The surface that the binder covered was a face of strands edged by loops, oily in the middle and polar at its rim, on a discoidin domain-containing protein from Pseudomonadota. The binder was a nanobody, a single antibody domain that makes contact mainly through three loops, CDR1, CDR2 and CDR3. Nothing described here was made or tested in a laboratory: every structure and every binding effect was computed.

Target sequence: MIIDGDLMFSDKQDVSATGYSSNTVEIHPNLSPAGLDMAVQIVVRSASSEAATLTVELETSSDNTAWAKVAGVAKPSGEAVFSLSLNNVAGLRKYLRLRYVVSGAFNIMSMLVAGSGFSSAARVGNLPARGQE

Starting binder: QVQLVESGGGSVQAGGSLRLSCAASGSTFRITFMGWYRQAPGKQRELVAAIFSPGITVYADFVKGRFTISRDNAKNTVYLQMNSLKPEDTAVYYCKASAPGSSGSTETIDYWGQGTQVTVSS

Backbone model:
Amino acid sequence: MIIDGDLMFSDKQDVSATGYSSNTVEIHPNLSPAGLDMAVQIVVRSASSEAATLTVELETSSDNTAWAKVAGVAKPSGEAVFSLSLNNVAGLRKYLRLRYVVSGAFNIMSMLVAGSGFSSAARVGNLPARGQE
Amino acid sequence: QVQLVESGGGSVQAGGSLRLSCAASGSTFRITFMGWYRQAPGKQRELVAAIFSPGITVYADFVKGRFTISRDNAKNTVYLQMNSLKPEDTAVYYCKASAPGSSGSTETIDYWGQGTQVTVSS
Repeated sequence: MIIDGDLMFSDKQDVSATGYSSNTVEIHPNLSPAGLDMAVQIVVRSASSEAATLTVELETSSDNTAWAKVAGVAKPSGEAVFSLSLNNVAGLRKYLRLRYVVSGAFNIMSMLVAGSGFSSAARVGNLPARGQE
Repeated sequence: QVQLVESGGGSVQAGGSLRLSCAASGSTFRITFMGWYRQAPGKQRELVAAIFSPGITVYADFVKGRFTISRDNAKNTVYLQMNSLKPEDTAVYYCKASAPGSSGSTETIDYWGQGTQVTVSS
């Protein structure tokens, strides 16, 4: 199997209660090319009702055991695809995961992405270090 | 700014094929997502297929196996190859592109095309 899912937090994950993405994503220490934007992309493939709500929180950890929230985004009403920008998120550490805060149930696909017009060179597996050198 | 120009819509008989194109122009280097949505009369707009910047694709369950999304990396253009079309595929098809916000972690900047009509007759 091709490992296109190495940047995936969730691959068609059923989320019926508040909880975490099934995968963690490791960001490697490396210099990010200047001008590349990083984001968590979220696709809601299904929801239990129009009244269901989802908030996606980004957590980070140095050791994959102690986690801290660093950002979050609420799913916009009527929108199945949305993102959480990492451009001004301070304090990112080696490990990332998502916390899904839900009312109702969802099937979710989510991944770490880099912008740059969909060229393969824009797919960067590293995020810039921010004040943590 | 990003502009999206859709093409390739039209009328076909059931079982036929169409290929939709969505060309993105302007400040496209920030785009992390492109996809196709459709809206039939009286229905909510629904995701059909999407492609993310690493090349990962997503399909709605109702189109799996009949439609293929692809991207030309050099042209910032996304295609939707639609095969084995059915009358229930009749809708306006919209291209969407998204970029992360530049001012904070919660903003998304979305761009929409004007839509292209697909009509499938029995």

Residues were numbered sequentially along each chain. The target's V43, V81, M109, M111 and V113 formed the oily middle. Around them lay the acidic D37 and E79, a polar stretch at S85, N87 and N88, and a flexible loop from G115 to S120 that carried the aromatic F118. In the starting model, the binder's CDR1 lay along that loop and D37, its CDR2 covered the oily middle, and its CDR3 reached S85 and N87. Each candidate below changed one or more binder residues in the parent, the best design so far.

The first candidate carried F29->S, in CDR1. Its predicted affinity, set against the parent, came out ahead. F29 had held the target's S116 and G117 through backbone hydrogen bonds; S29 touched G115, S116 and G117 only lightly. The contacts therefore didn't explain the gain, though a small polar side chain may simply have suited this glycine and serine loop better than a bulky aromatic one. F29->S was carried forward.

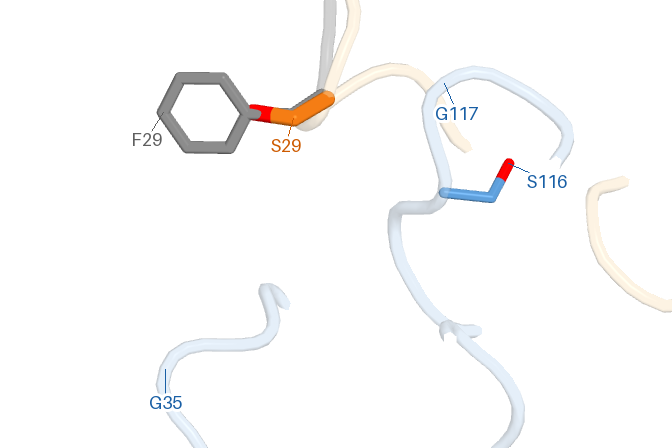
F29->S in close-up, with the old side chain gray, the new one orange, and the target's G35, S116 and G117 blue. Each close-up shows one of several predicted models, with close polar atoms joined by dashes; the text counts only contacts that most of the models share.

Next came P100->K, in CDR3. Predicted affinity class: severely compromised. P100 had rested against the target's D37, A39 and S85, whereas the model found no dependable placement for K100. D37 might have been expected to welcome a positive charge, so the likelier problem was the loss of a compact, nonpolar contact beside A39. The parent stayed as it was.

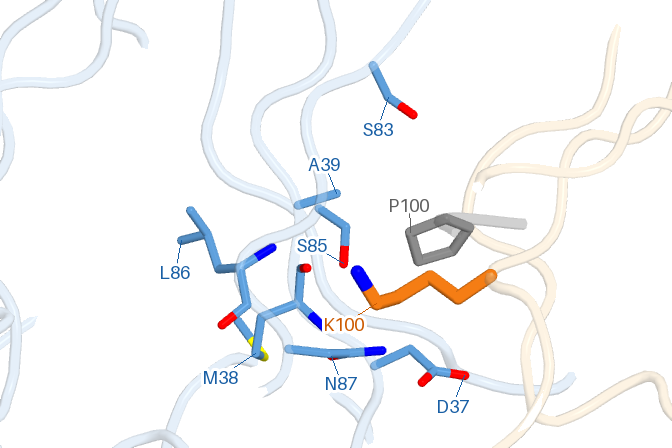
P100->K laid onto the earlier design's pose, near the target's D37, A39 and S85.

The next candidate combined I56->F in CDR2 with S102->Y and S103->V in CDR3. It was predicted to bind the target less avidly than the parent. I56 had sat against the target's M111, S103 had brushed N88, and S102 had no steady partner. None of the three new side chains settled reliably. Added bulk was a possible cause, but the trio couldn't show which edit did the harm, and none was kept.

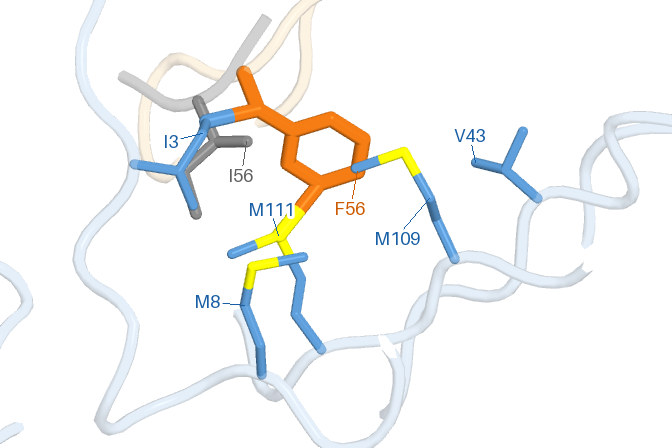
I56->F beside the target's I3, M8, V43, M109 and M111.

G101->L and S102->R, neighbors in CDR3, were tried together. The modelled interaction lost strength against the parent. G101 had lain lightly against the target's S85 and N87, and S102 had touched nothing steadily; neither replacement found a trustworthy position. A large oily leucine was perhaps a poor match for that polar stretch, but the pair left the blame unassigned. The parent was unchanged.

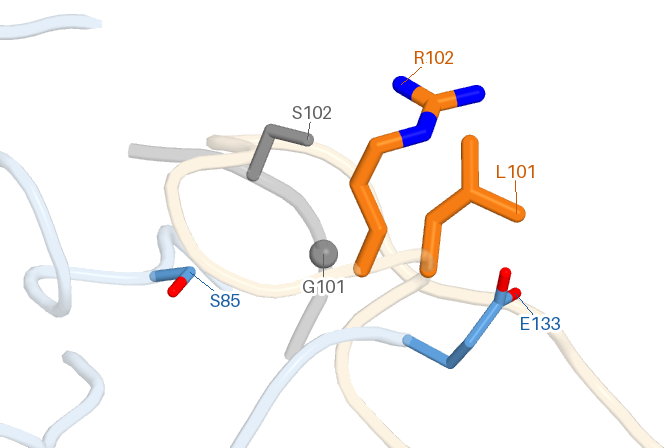
G101->L and S102->R, with the target's S85 and E133.

Introducing I31->V and F33->Y, both in CDR1, kept the binder's predicted affinity about where it was. V31 retained the backbone hydrogen bond to the target's S116 but gave up I31's contact with F118, as its smaller side chain might suggest. Y33 stayed against V81 and added Q41. Elsewhere, the backbone of S102 gained a hydrogen bond to N88, while the binder's D61 lost its salt bridge with the target's R45. Gains and losses seemed to offset each other, and neither edit was adopted.

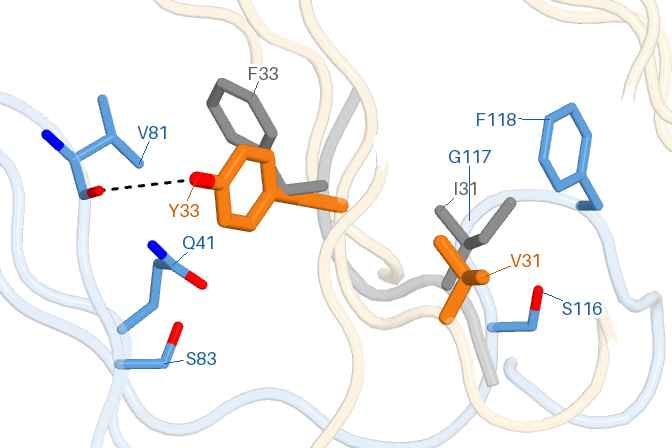
I31->V and F33->Y, near the target's Q41, V81, S116 and F118.

The following candidate paired M34->I in CDR1 with T106->L in CDR3. Its predicted affinity, set against the parent, came out behind. M34 had lain against the target's F118, and T106 against V73. Neither new side chain was placed with confidence, so the contacts gave no clear reason, and the two effects couldn't be separated. M34 and T106 remained.

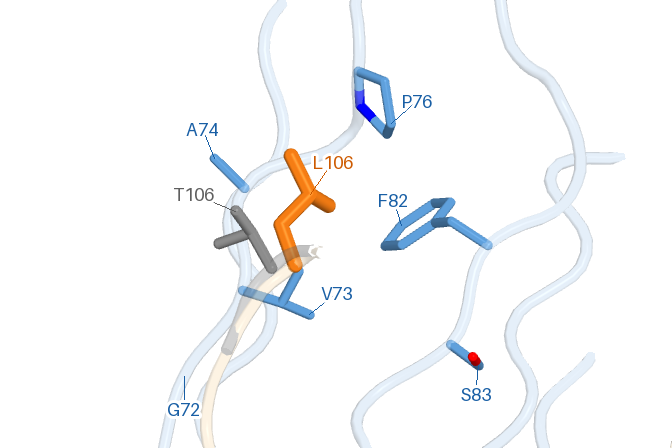
T106->L near the target's V73, F82 and S83.

Then came P100->L with G104->L, both in CDR3. Predicted affinity class: essentially unaltered. L100 kept the contact with the target's D37 and reached G115, but left A39 and S85. The backbone of L104 gained a hydrogen bond to N88, where G104 had only grazed S85. The binder's R30 and T108 lost their contacts with D37 and S83. One nonpolar side chain had plausibly stood in for another at position 100. The parent stayed.

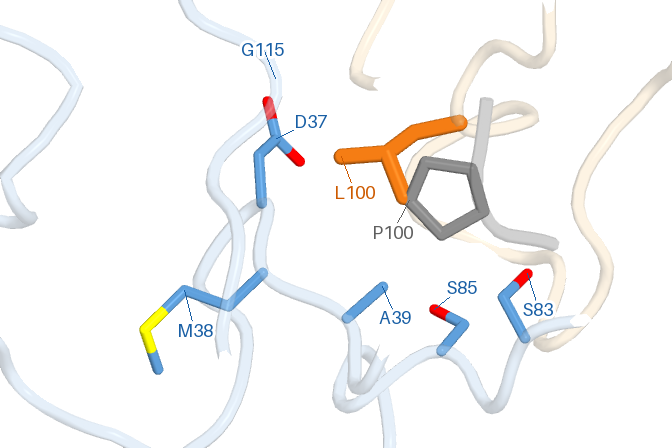
P100->L near the target's D37, A39, S85 and G115.

Another candidate joined P54->N in CDR2 to A99->S and S102->R in CDR3. It was predicted to bind the target more avidly than the parent. P54 had touched the target's L7 and V113; the side chain of N54 instead formed a hydrogen bond to the backbone of G5. Positions 99 and 102 had no steady contact before or after. The pose also shifted: T106 gained a backbone hydrogen bond with S85, and the binder's D110 moved away from the like charge of E79, which may have helped. No single edit could claim the gain, and all three were carried forward.

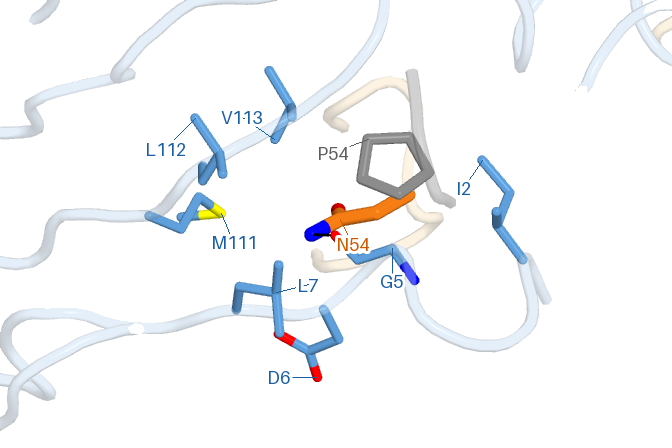
P54->N near the target's G5, L7 and V113.

F52->N and Y59->L, in CDR2, arrived with G101->R, in CDR3. The modelled interaction lost a great deal of strength against the parent. F52 had covered the target's Q41, V43 and M111, and G101 had lightly met S85 and N87, while Y59 had no steady contact. All three replacements were left without a reliable position. Putting a small polar side chain where an aromatic ring had covered oily residues was a likely contributor, though not an isolated one. The parent was retained.

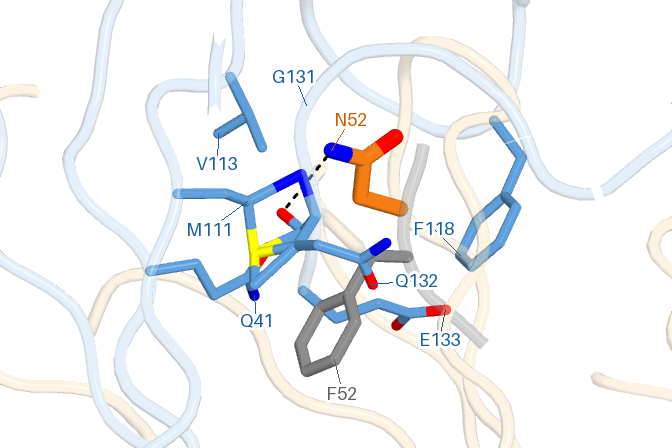
F52->N near the target's Q41, M111, V113 and F118.

Introducing R30->G into CDR1 raised the binder's predicted affinity for the target. This was surprising, because R30 had made a salt bridge with the target's D37, and G30 merely skimmed D37 and G115. The pose shifted as well. F52 gained V81, I56 gained M109, and the side chain of R71 gained a hydrogen bond to the backbone of G117; against that, N54 lost G5 and the binder's Y37 lost its hydrogen bond to E79. Fuller contact with the oily middle may have outweighed the lost charge pair. G30 joined the parent.

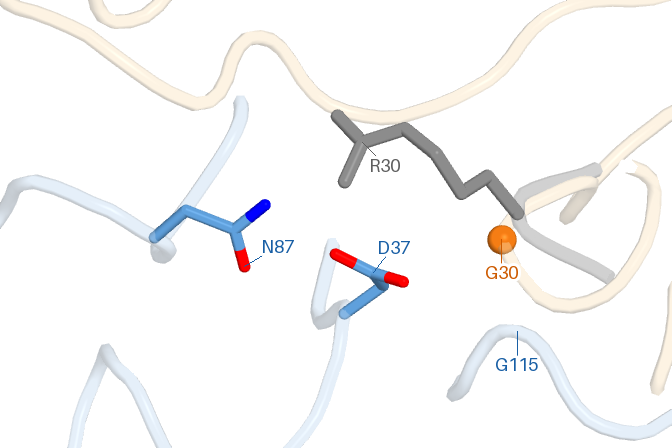
R30->G near the target's D37 and G115.

N54->L, in CDR2, was tested alone. Its predicted affinity, set against the parent, came out far behind. N54 now rested against the target's V113, and L54 had no credible placement. An oily side chain might have been expected to suit a valine, so the contacts didn't explain the size of the loss. N54 stayed.

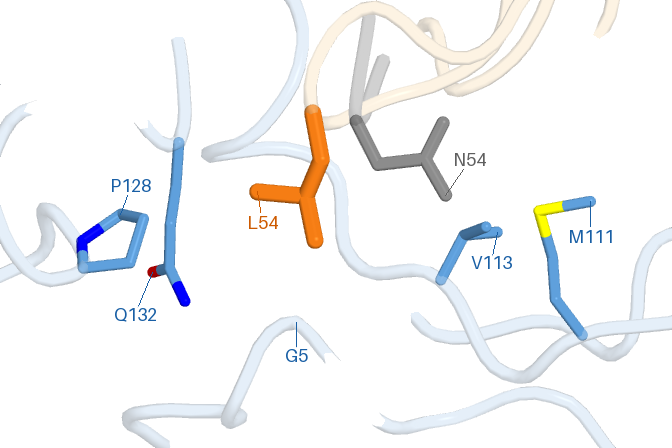
N54->L near the target's G5, M111 and V113.

Three edits came next: T32->N in CDR1, N54->W in CDR2 and G101->N in CDR3. Predicted affinity class: severely compromised. T32 had made a hydrogen bond to the target's Q41 and touched V113, N54 had also met V113, and the backbone of G101 had held S85 and N87. None of the new side chains was positioned convincingly. The bulk of tryptophan was one suspect among three, and the parent didn't change.

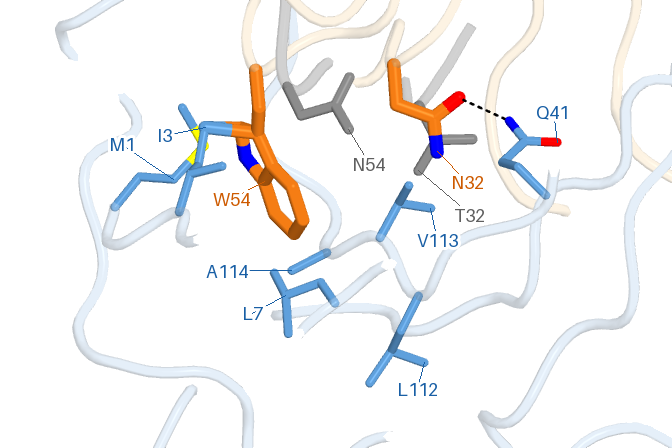
T32->N and N54->W near the target's Q41, V113 and A114.

F33->M in CDR1 was then combined with G101->S in CDR3. This candidate was predicted to bind the target far more avidly than the parent. M33 touched the target's Q41, V81 and F118 only lightly, where F33 had lain firmly on V81. The backbone of S101 kept its hydrogen bonds to S85 and N87 and added N88. S29 gained a backbone hydrogen bond with G117 and I56 gained M8, though T32 lost its bond to Q41. The small polar serine plausibly suited its polar surroundings, but the credit belonged to the pair. Both edits entered the parent.

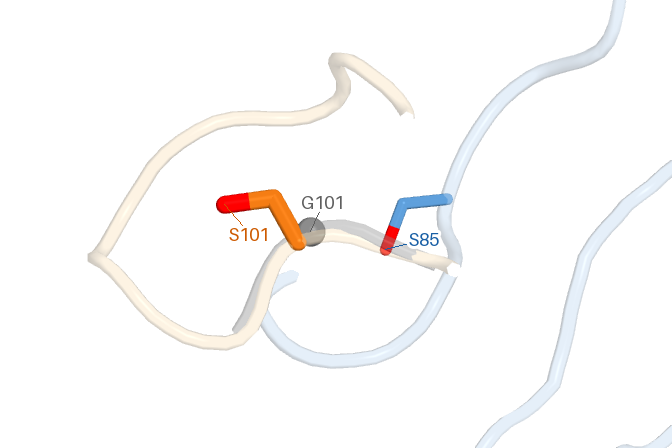
G101->S beside the target's S85.

S29->L in CDR1 was paired with I56->F in CDR2. The modelled interaction lost strength against the parent. Yet L29 kept the backbone hydrogen bonds to the target's S116 and G117, and F56 kept M8, M109 and M111 while adding I3. The binder's N76 even gained a hydrogen bond to the backbone of S119; only T32's contact with A114 disappeared. The contacts didn't account for the drop, and neither edit was kept.

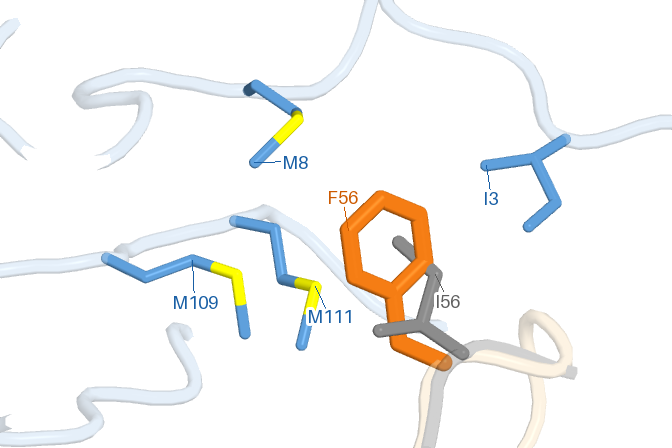
I56->F beside the target's I3, M8, M109 and M111.

Introducing G104->L into CDR3, this time by itself, kept the binder's predicted affinity nearly level. L104 grazed the target's N88 much as G104 had, and the backbone of S103 gained a hydrogen bond to N88. A side chain with so little contact probably had little to contribute. G104 remained.

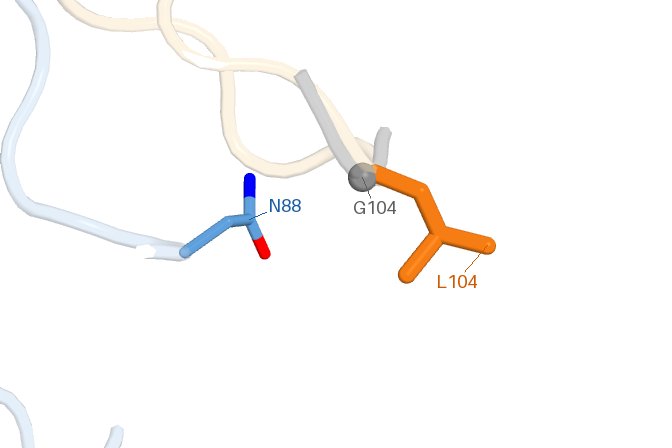
G104->L beside the target's N88.

F52->Q, in CDR2, was also a lone edit. Its predicted affinity, set against the parent, came out far behind. F52 had spread over the target's Q41, V43, V81 and M111; Q52 kept only Q41, now with a hydrogen bond. T108 also lost its hydrogen bond to S83. A polar side chain probably couldn't replace the aromatic ring's cover over oily residues. F52 stayed.

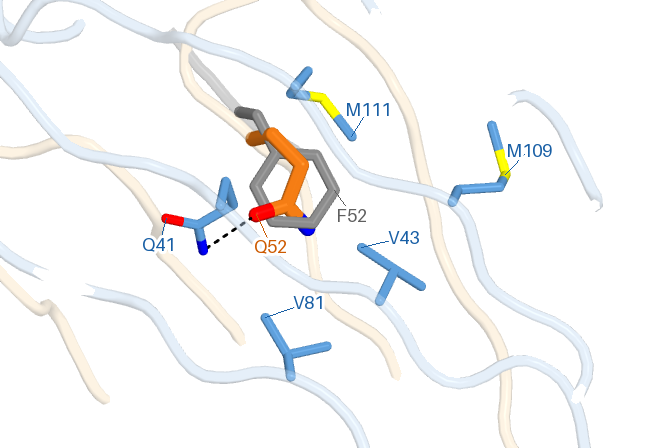
F52->Q near the target's Q41, V43, V81 and M111.

The best design overall was therefore the candidate that added F33->M and G101->S. It also carried F29->S, R30->G, P54->N, A99->S and S102->R, and its predicted affinity was far better than that of the starting binder.

Final binder: QVQLVESGGGSVQAGGSLRLSCAASGSTSGITMMGWYRQAPGKQRELVAAIFSNGITVYADFVKGRFTISRDNAKNTVYLQMNSLKPEDTAVYYCKASSPSRSGSTETIDYWGQGTQVTVSS

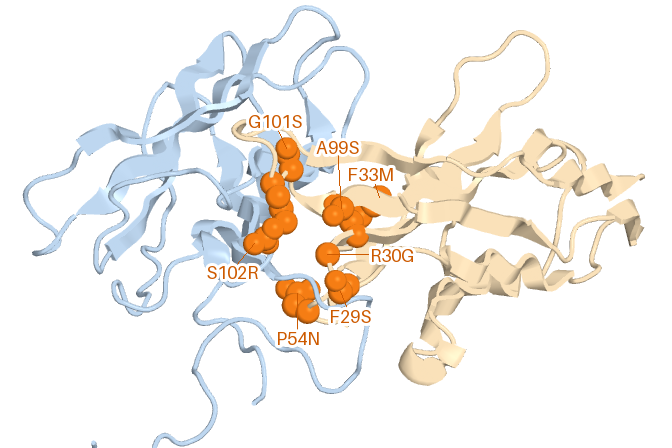
The whole final complex, with the target pale blue, the binder pale orange, and the side chains that differ from the start shown as orange spheres.

For this target, the predictions favored an aromatic F52 over the oily middle: glutamine alone was costly there, and asparagine fell in a group. I56 belonged to the same patch, and both candidates with phenylalanine there lost, though never in isolation. Beside the flexible loop, small residues were favored at 29 and 30, while M34 and R71 met F118.

Position 54 favored asparagine over leucine; tryptophan failed only in company. Position 100 wanted a compact nonpolar side chain, with proline kept, leucine apparently tolerated and lysine best avoided. Near S85, N87 and N88, serine at 101 appeared in the best pair, whereas leucine, arginine and asparagine appeared only in losing groups. R102 featured in both a losing and a winning group, but in the final model it made a salt bridge with the target's D37, so a positive charge there looked reasonable rather than proven. Position 104 seemed indifferent to leucine. Above all, the predictions advised against trading oily cover for polarity at the center, and against judging an edit by its contacts alone.